# Nanobody variants against Shewanella ThiS

The starting design is a 126-residue nanobody that sits across the strands and adjoining loops of its target, the sulfur carrier protein ThiS from Shewanella.

Target sequence: MLSISVNGQSHPIDDGQDLASLVKHHCERDSHIALVLNGEVVPRHRWEHIHLKHNDAVELFAAVAGG

Starting binder: QVQLVESGGALVQPGGSLRLSCAASGFTFSIGSLRWYRQAPGKEREWVAAIYTDSGNTTYEDSVKGRFTISRDDARNTVYLQMNSLKPEDTAVYYCAALEVYFDDSTLELKIKAHWGQGTQVTVSS

The predicted pose of the binder on its target:
Amino acid sequence: MLSISVNGQSHPIDDGQDLASLVKHHCERDSHIALVLNGEVVPRHRWEHIHLKHNDAVELFAAVAGG
Amino acid sequence: QVQLVESGGALVQPGGSLRLSCAASGFTFSIGSLRWYRQAPGKEREWVAAIYTDSGNTTYEDSVKGRFTISRDDARNTVYLQMNSLKPEDTAVYYCAALEVYFDDSTLELKIKAHWGQGTQVTVSS
Repeated sequence: MLSISVNGQSHPIDDGQDLASLVKHHCERDSHIALVLNGEVVPRHRWEHIHLKHNDAVELFAAVAGG
Repeated sequence: QVQLVESGGALVQPGGSLRLSCAASGFTFSIGSLRWYRQAPGKEREWVAAIYTDSGNTTYEDSVKGRFTISRDDARNTVYLQMNSLKPEDTAVYYCAALEVYFDDSTLELKIKAHWGQGTQVTVSS
């Protein structure tokens, strides 16, 4: 079992989990999401190609849907 | 204009300590996090640590975890990096950065703009 941080909070992950699956699990939808991995902005098209490692730092920024 | 000004870089011996400061000014928007990056000669800039404005949570790159501490003084709008147990591989120019997160109405996408300081040199050598 691996652990990463998401917005500064510890988050367990499965070995080999990618960024796309993390966003899907963490967010209702994958629109209006900005992602930073280990300090570097990661565009949406790369999410399914990047696999998480122990102690990776992920930052997720999402717009609040206003109705 | 957003300004980030680093200070505190110096020459130190291996095993030594150093405290960097980053004074932030000119914000017309909320800053989601303040962070430190570093760039060693001939290498790409790498992230070191971040502190989140709303929660106060901190995160660290693996190689500095347990040795470096990021902290913030809200009253002075300043972020610090306390560096202990310094090693020669920590030699780099250290940059402070702030991430502005904004919604781009024309593309309907959430975007990030990074604001960078000028850098302060840290050299760890015997």

Binder CDR3 lies against target His32, Ala34 and Phe61, while CDR2 meets target Asn7, Gly8 and Glu59. Framework residues Tyr37 and Trp47 cover the loop around target Gly39. Numbering is sequential along each chain, with no antibody scheme.

All structures here are computed, so every effect on binding is a prediction and not a measurement. Each candidate makes substitutions in the incumbent, the best binder so far, and is compared with it.

Candidate 1. Asn57Pro changes a CDR2 residue that rests on target Gly8. It likely makes the binder neither tighter nor looser, and the starting design remains the incumbent. Proline touches target Asn7 and Gly8, while binder Tyr52 leaves Gly8 and binder Ser33 meets target Phe61. These shifts may cancel out.

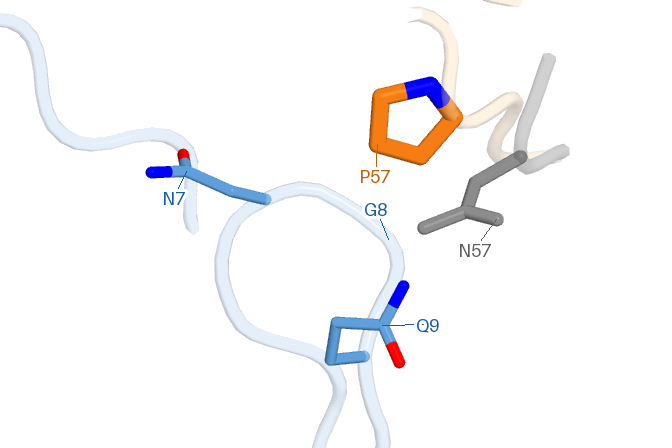
Asn57Pro beside target Asn7, Gly8 and Gln9, with the old side chain gray, the new one orange and target residues blue. Each close-up shows one of several predicted models, with close polar atoms joined by dashes; a bond that most other predictions lack is treated as absent in the text.

Candidate 2. Arg35His+Asn57Leu+Val101Ile alters, respectively, a salt bridge to target Glu59 and contacts with target Gly8 and Phe61. The variant is predicted to keep the incumbent's affinity and is not retained. His35 hydrogen-bonds to Glu59, Leu57 touches target Gly8 and Gln9, and Ile101 stays on Phe61, so each position plausibly does much the same job.

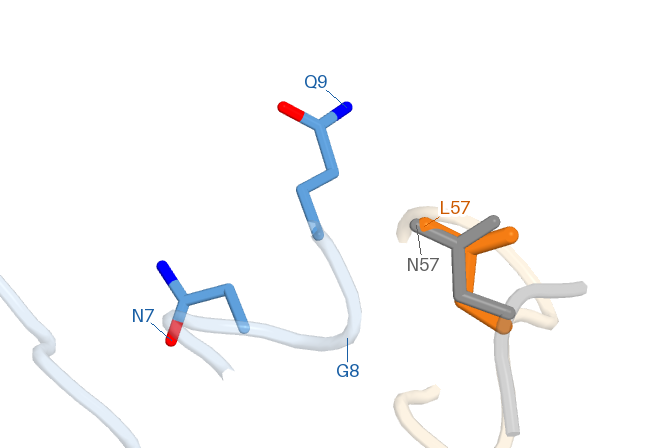
Asn57Leu with target Asn7, Gly8 and Gln9.

Candidate 3. Val101Ile alone enlarges a CDR3 side chain lying on target Phe61. It is classed as affinity-neutral in the prediction and is set aside. Isoleucine keeps the ring contact and binder Leu99 joins it, suggesting room for an extra carbon but little reward.

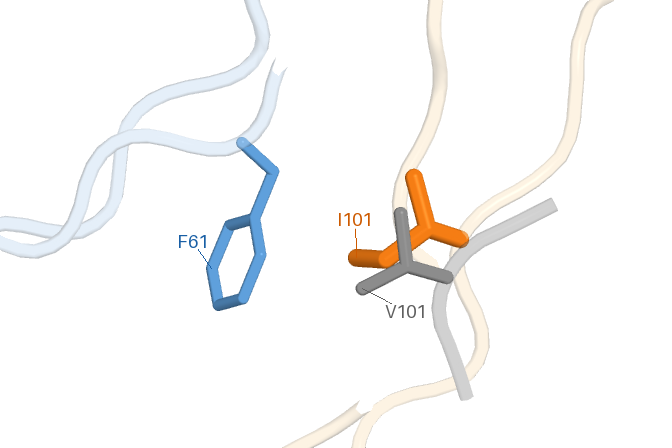
Val101Ile with target Phe61.

Candidate 4. Leu108Gly removes a CDR3 side chain that only grazes target His32. Binding is expected to be neither tighter nor looser, and the incumbent stays. Glycine is just as marginal a contact, so the leucine probably contributes little.

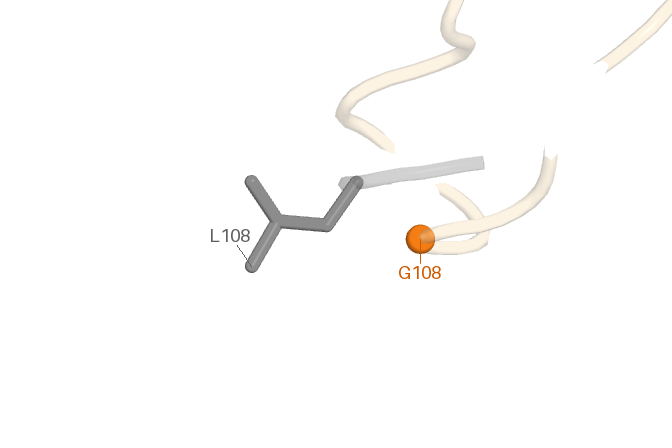
Leu108Gly, with no target residue close enough to draw.

Candidate 5. Phe103Trp enlarges the CDR3 aromatic ring that lies against target His32. The variant is predicted to gain affinity and becomes the incumbent. Tryptophan keeps the same partner, and its broader ring may cover the histidine better. Binder Ser33, Tyr52 and Leu99 also settle on target Phe61 as binder Leu110 leaves it, and CDR2 gives up its packing against target Gly8, so a shift in seating may contribute.

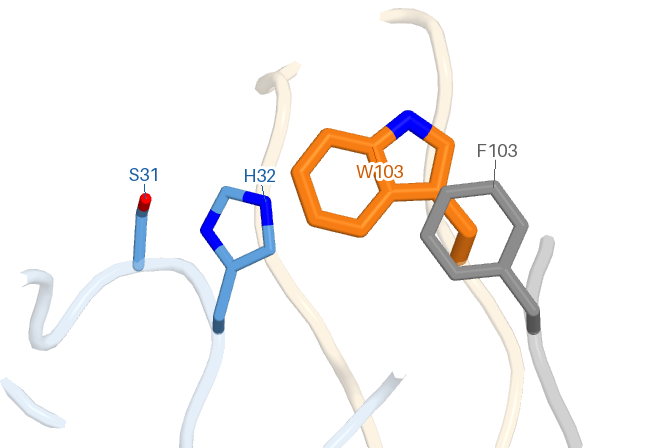
Phe103Trp with target Ser31 and His32.

Candidate 6. Ser30Leu+Val101Met+Trp103Ser changes a CDR1 residue with no stable partner and the CDR3 residues on target Phe61 and His32. The computed classification is affinity-reducing, and the set is dropped. Leu30 stays out of contact and Met101 keeps Phe61, but Ser103 only brushes target His32 and Ala63. Loss of the large ring is a likely cause, though it is not isolated here.

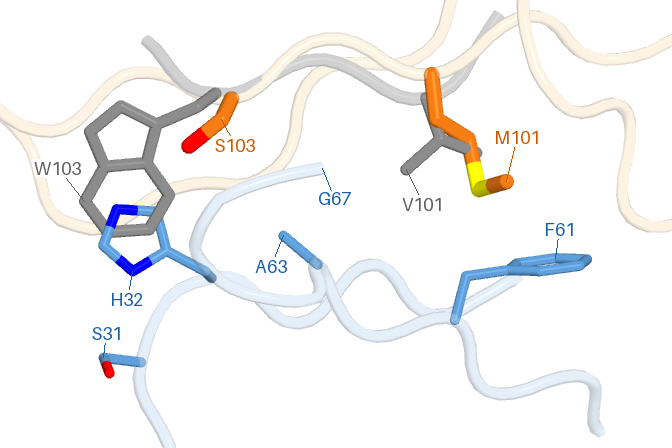
Trp103Ser and Val101Met with target Ser31, His32, Phe61 and Ala63.

Candidate 7. In Ala50Arg+Asn57Tyr+Leu110Glu, the original alanine skims target Glu59 and the asparagine hydrogen-bonds to the backbone of target Asn7. The leucine pairs its backbone with that of target Ser31 and nestles among target His32, Ile33, Ala34, Ala62 and Ala63. The set is predicted to make a far looser binder and is discarded. No reliable pose emerges. A charge in the leucine's snug site or crowding in CDR2 could be responsible.

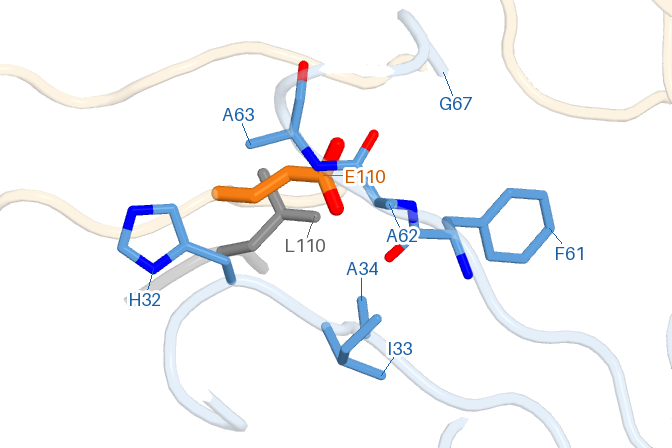
Leu110Glu laid onto the earlier design's pose, with target His32, Ile33, Ala34, Phe61, Ala62 and Ala63.

Candidate 8. Gly32Leu+Asn57Phe+Leu99Met replaces a glycine at the edge of target Phe61, the asparagine bonded to target Asn7, and a leucine resting on Phe61. The variant is expected to lose a great deal of affinity and is not kept. It cannot be placed with confidence, so its contacts offer no explanation. Added bulk at binder position 32 or 57 is one possibility.

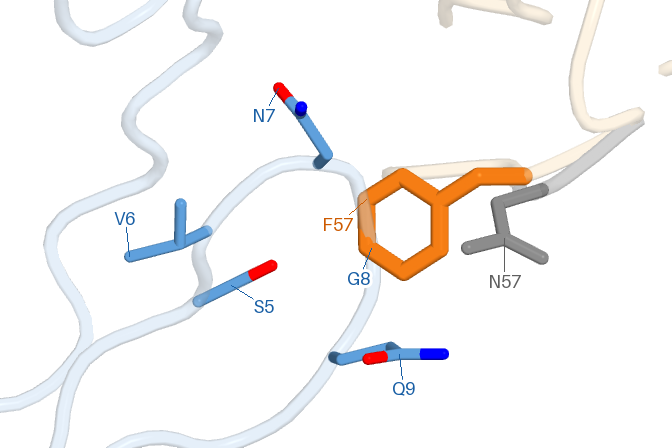
Asn57Phe laid onto the earlier design's pose, with target Ser5 through Gln9.

Candidate 9. Ile112Val shortens a CDR3 side chain that spans target Ala34, Val41 and Phe61. The prediction classes it as affinity-reducing, so isoleucine stays. Valine reaches only Val41, which suggests that the missing carbon is needed to bridge this hydrophobic patch.

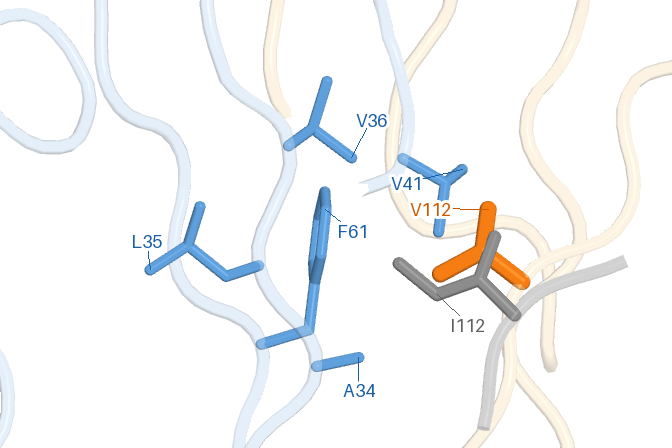
Ile112Val with target Ala34, Val36, Val41 and Phe61.

Candidate 10. Lys111Tyr changes a CDR3 residue in glancing contact with target Ala34. The modelled result is a much looser binder, and lysine is retained. There is no dependable pose, and the slight original contact does not explain the loss. Tyrosine might disturb the loop that positions binder Leu110 and Ile112.

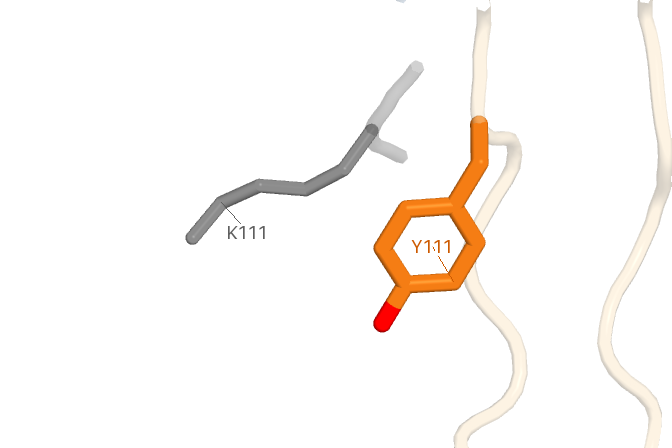
Lys111Tyr, with no target residue near enough to show.

Candidate 11. Val101Trp puts a large ring where valine meets target Phe61. The variant is predicted to lose affinity and is dropped. Tryptophan touches target Phe61 and Ala63, while binder Tyr52 loses Phe61 and binder Leu110 regains it. A site that tolerates isoleucine may fit tryptophan only by displacing its neighbors.

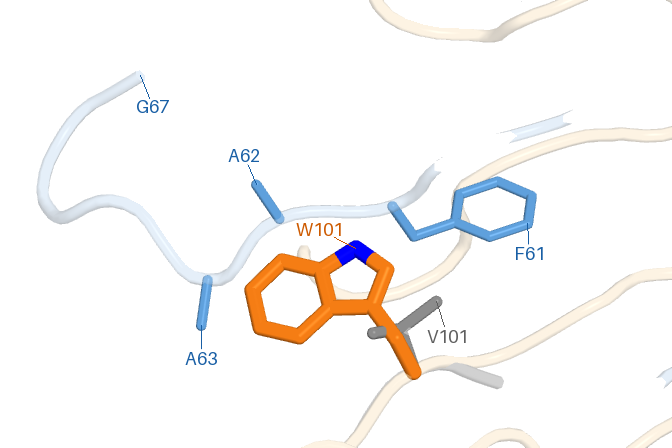
Val101Trp with target Phe61, Ala62 and Ala63.

Candidate 12. Glu109Leu replaces a CDR3 residue that touches target Ser31 and forms a salt bridge with target Arg44. Its computed class is affinity-neutral, leaving the incumbent in place. Leucine lies against both partners without the charge pair, so the bridge may be worth little, or nonpolar contact may compensate.

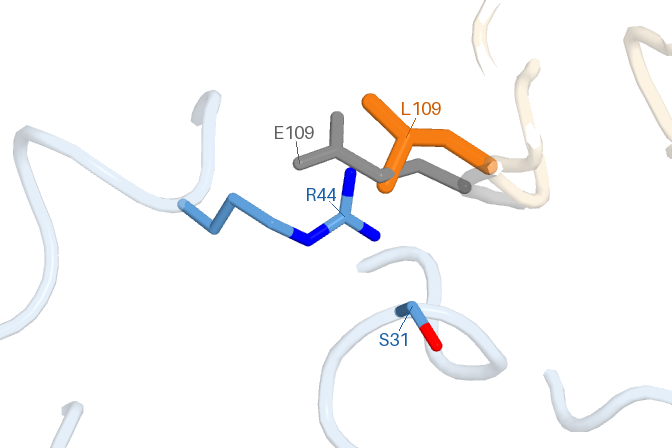
Glu109Leu with target Ser31 and Arg44.

Candidate 13. Tyr52Arg exchanges a CDR2 ring that touches target Asn7, Glu59 and Phe61 and hydrogen-bonds to Glu59. It is expected to make a tighter binder and is carried forward. Arginine keeps Phe61 and hydrogen-bonds to the backbone of target Leu60. Its long, flexible chain probably lets it lie along the ring while its tip reaches the strand.

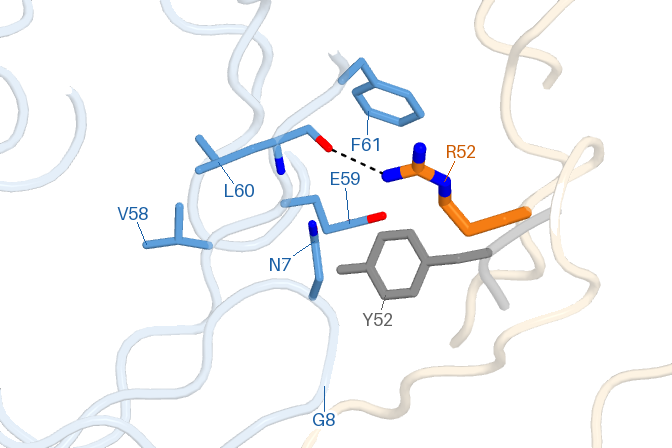
Tyr52Arg with target Asn7, Glu59, Leu60 and Phe61.

Candidate 14. Ala50Asn+Asp105Glu+Leu110Thr changes the alanine near target Glu59, an aspartate with no steady partner, and the leucine set against target Ser31 through Ala34 and Ala62. The variant is predicted to gain affinity, and all three substitutions enter the incumbent. Thr110 keeps the backbone bond to Ser31 and adds a hydrogen bond to the backbone of target His32, while Glu105 merely grazes target Gly66. Target Glu59 now takes hydrogen bonds from binder Asn50 and Thr59, and its salt bridge passes from binder Arg35 to Arg52. The added polar pairing is a plausible cause, but no single substitution can be credited.

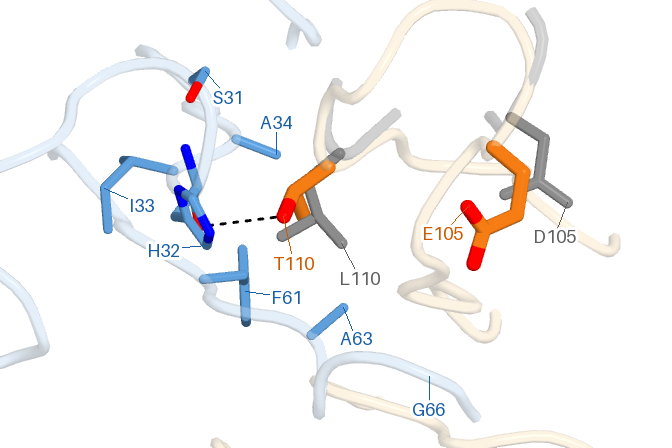
Leu110Thr and Asp105Glu with target Ser31, His32, Ile33, Ala63 and Gly66.

Candidate 15. Ser33Phe enlarges a small CDR1 residue that sits against target Phe61. It is predicted to be strongly affinity-reducing and is rejected. The binder has no trustworthy placement, perhaps because a second ring cannot fit in the space beside Phe61.

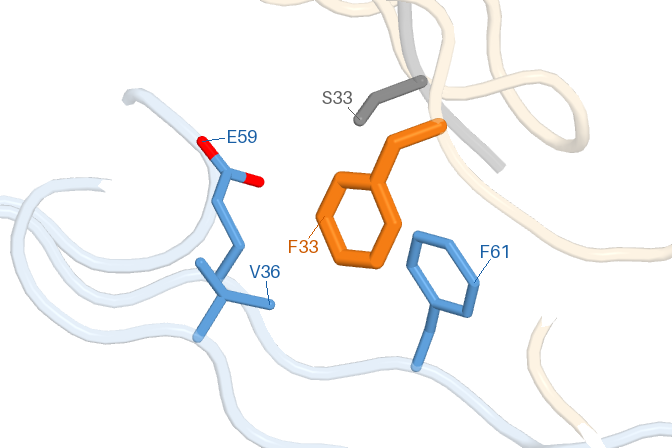
Ser33Phe with target Val36, Glu59 and Phe61.

Candidate 16. Arg52His replaces the arginine that now pairs with target Glu59, hydrogen-bonds to target Asn7 and Leu60, and lies on target Phe61. The expected result is a looser binder, so arginine stays. Histidine touches Asn7 and Phe61 but makes none of those polar bonds, probably for lack of reach and charge. Binder Arg35 resumes its bridge to Glu59, apparently without making up the difference.

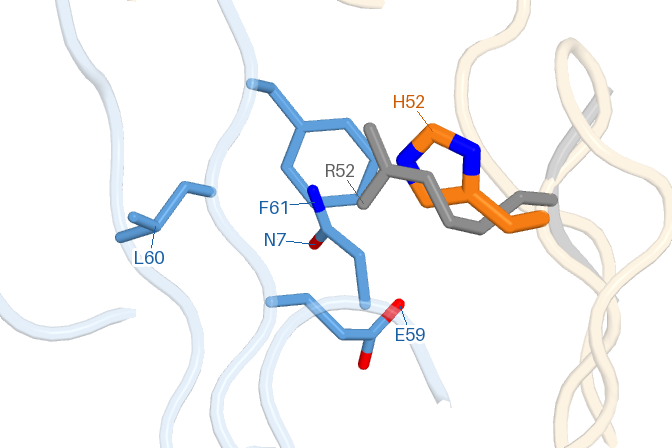
Arg52His with target Asn7, Glu59, Leu60 and Phe61.

Candidate 17. Asn57Trp replaces the asparagine bonded to the backbone of target Asn7. The variant is computed to lose affinity and is not adopted. Tryptophan instead lies on target Gly8 and bonds to its backbone, while binder Asn50 loses its packing against target Glu59. The bulky ring may unsettle CDR2.

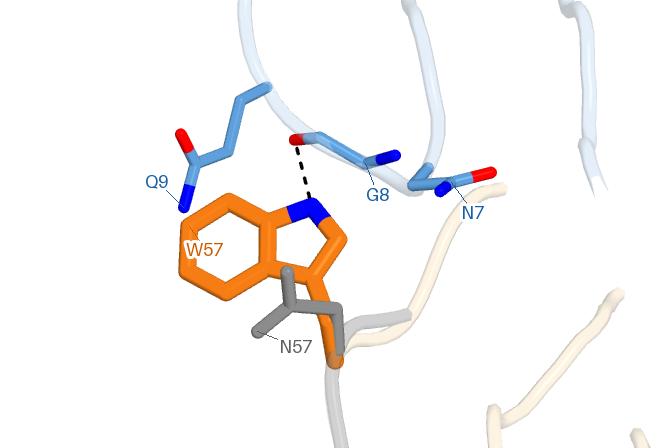
Asn57Trp with target Asn7, Gly8 and Gln9.

Candidate 18. Leu108Gln puts a polar side chain where leucine now brushes target Ser31. Its predicted classification is affinity-neutral, and the incumbent stands. Glutamine makes the same faint contact, which, with the glycine result, suggests that this side chain matters little.

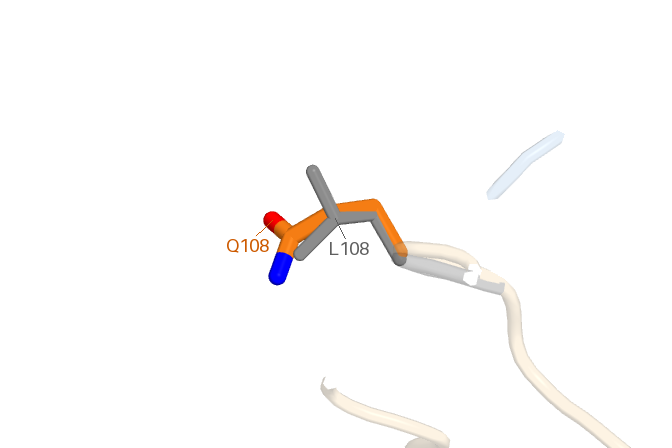
Leu108Gln, with no target residue within drawing range.

The best design overall is candidate 14, which differs from the start by Ala50Asn+Tyr52Arg+Phe103Trp+Asp105Glu+Leu110Thr. Its predicted binding is far better than the starting design's, and its interface is modelled with moderate confidence.

Final binder: QVQLVESGGALVQPGGSLRLSCAASGFTFSIGSLRWYRQAPGKEREWVANIRTDSGNTTYEDSVKGRFTISRDDARNTVYLQMNSLKPEDTAVYYCAALEVYWDESTLETKIKAHWGQGTQVTVSS

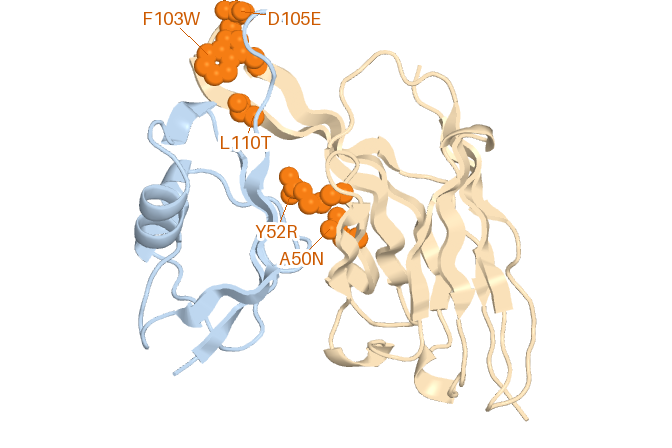
The whole final complex, with the target pale blue, the binder pale orange and side chains that differ from the start as orange spheres.

The predictions favor a binder that surrounds target Phe61 with closely fitted side chains: small Ser33, modest aliphatic residues at 99 and 101, and Ile112, which also reaches target Ala34 and Val41. Against target His32 they favor the broad ring of Trp103. At binder position 52 they prefer arginine, which can reach both target Glu59 and the backbone of target Leu60. Binder Asn50 and Thr110 supply further hydrogen bonds, though they are supported only as part of a set. Framework Tyr37 and Trp47 remain on target Gly39 and are untested.

Binder positions 108 and 109 appear tolerant of the substitutions tried. The predictions argue against large aromatic residues at binder positions 33, 57, 101 and 111, against shortening Ile112, and against histidine at 52. Less certainly, because they come with other substitutions, serine at 103 and a negative charge at 110 are also disfavored.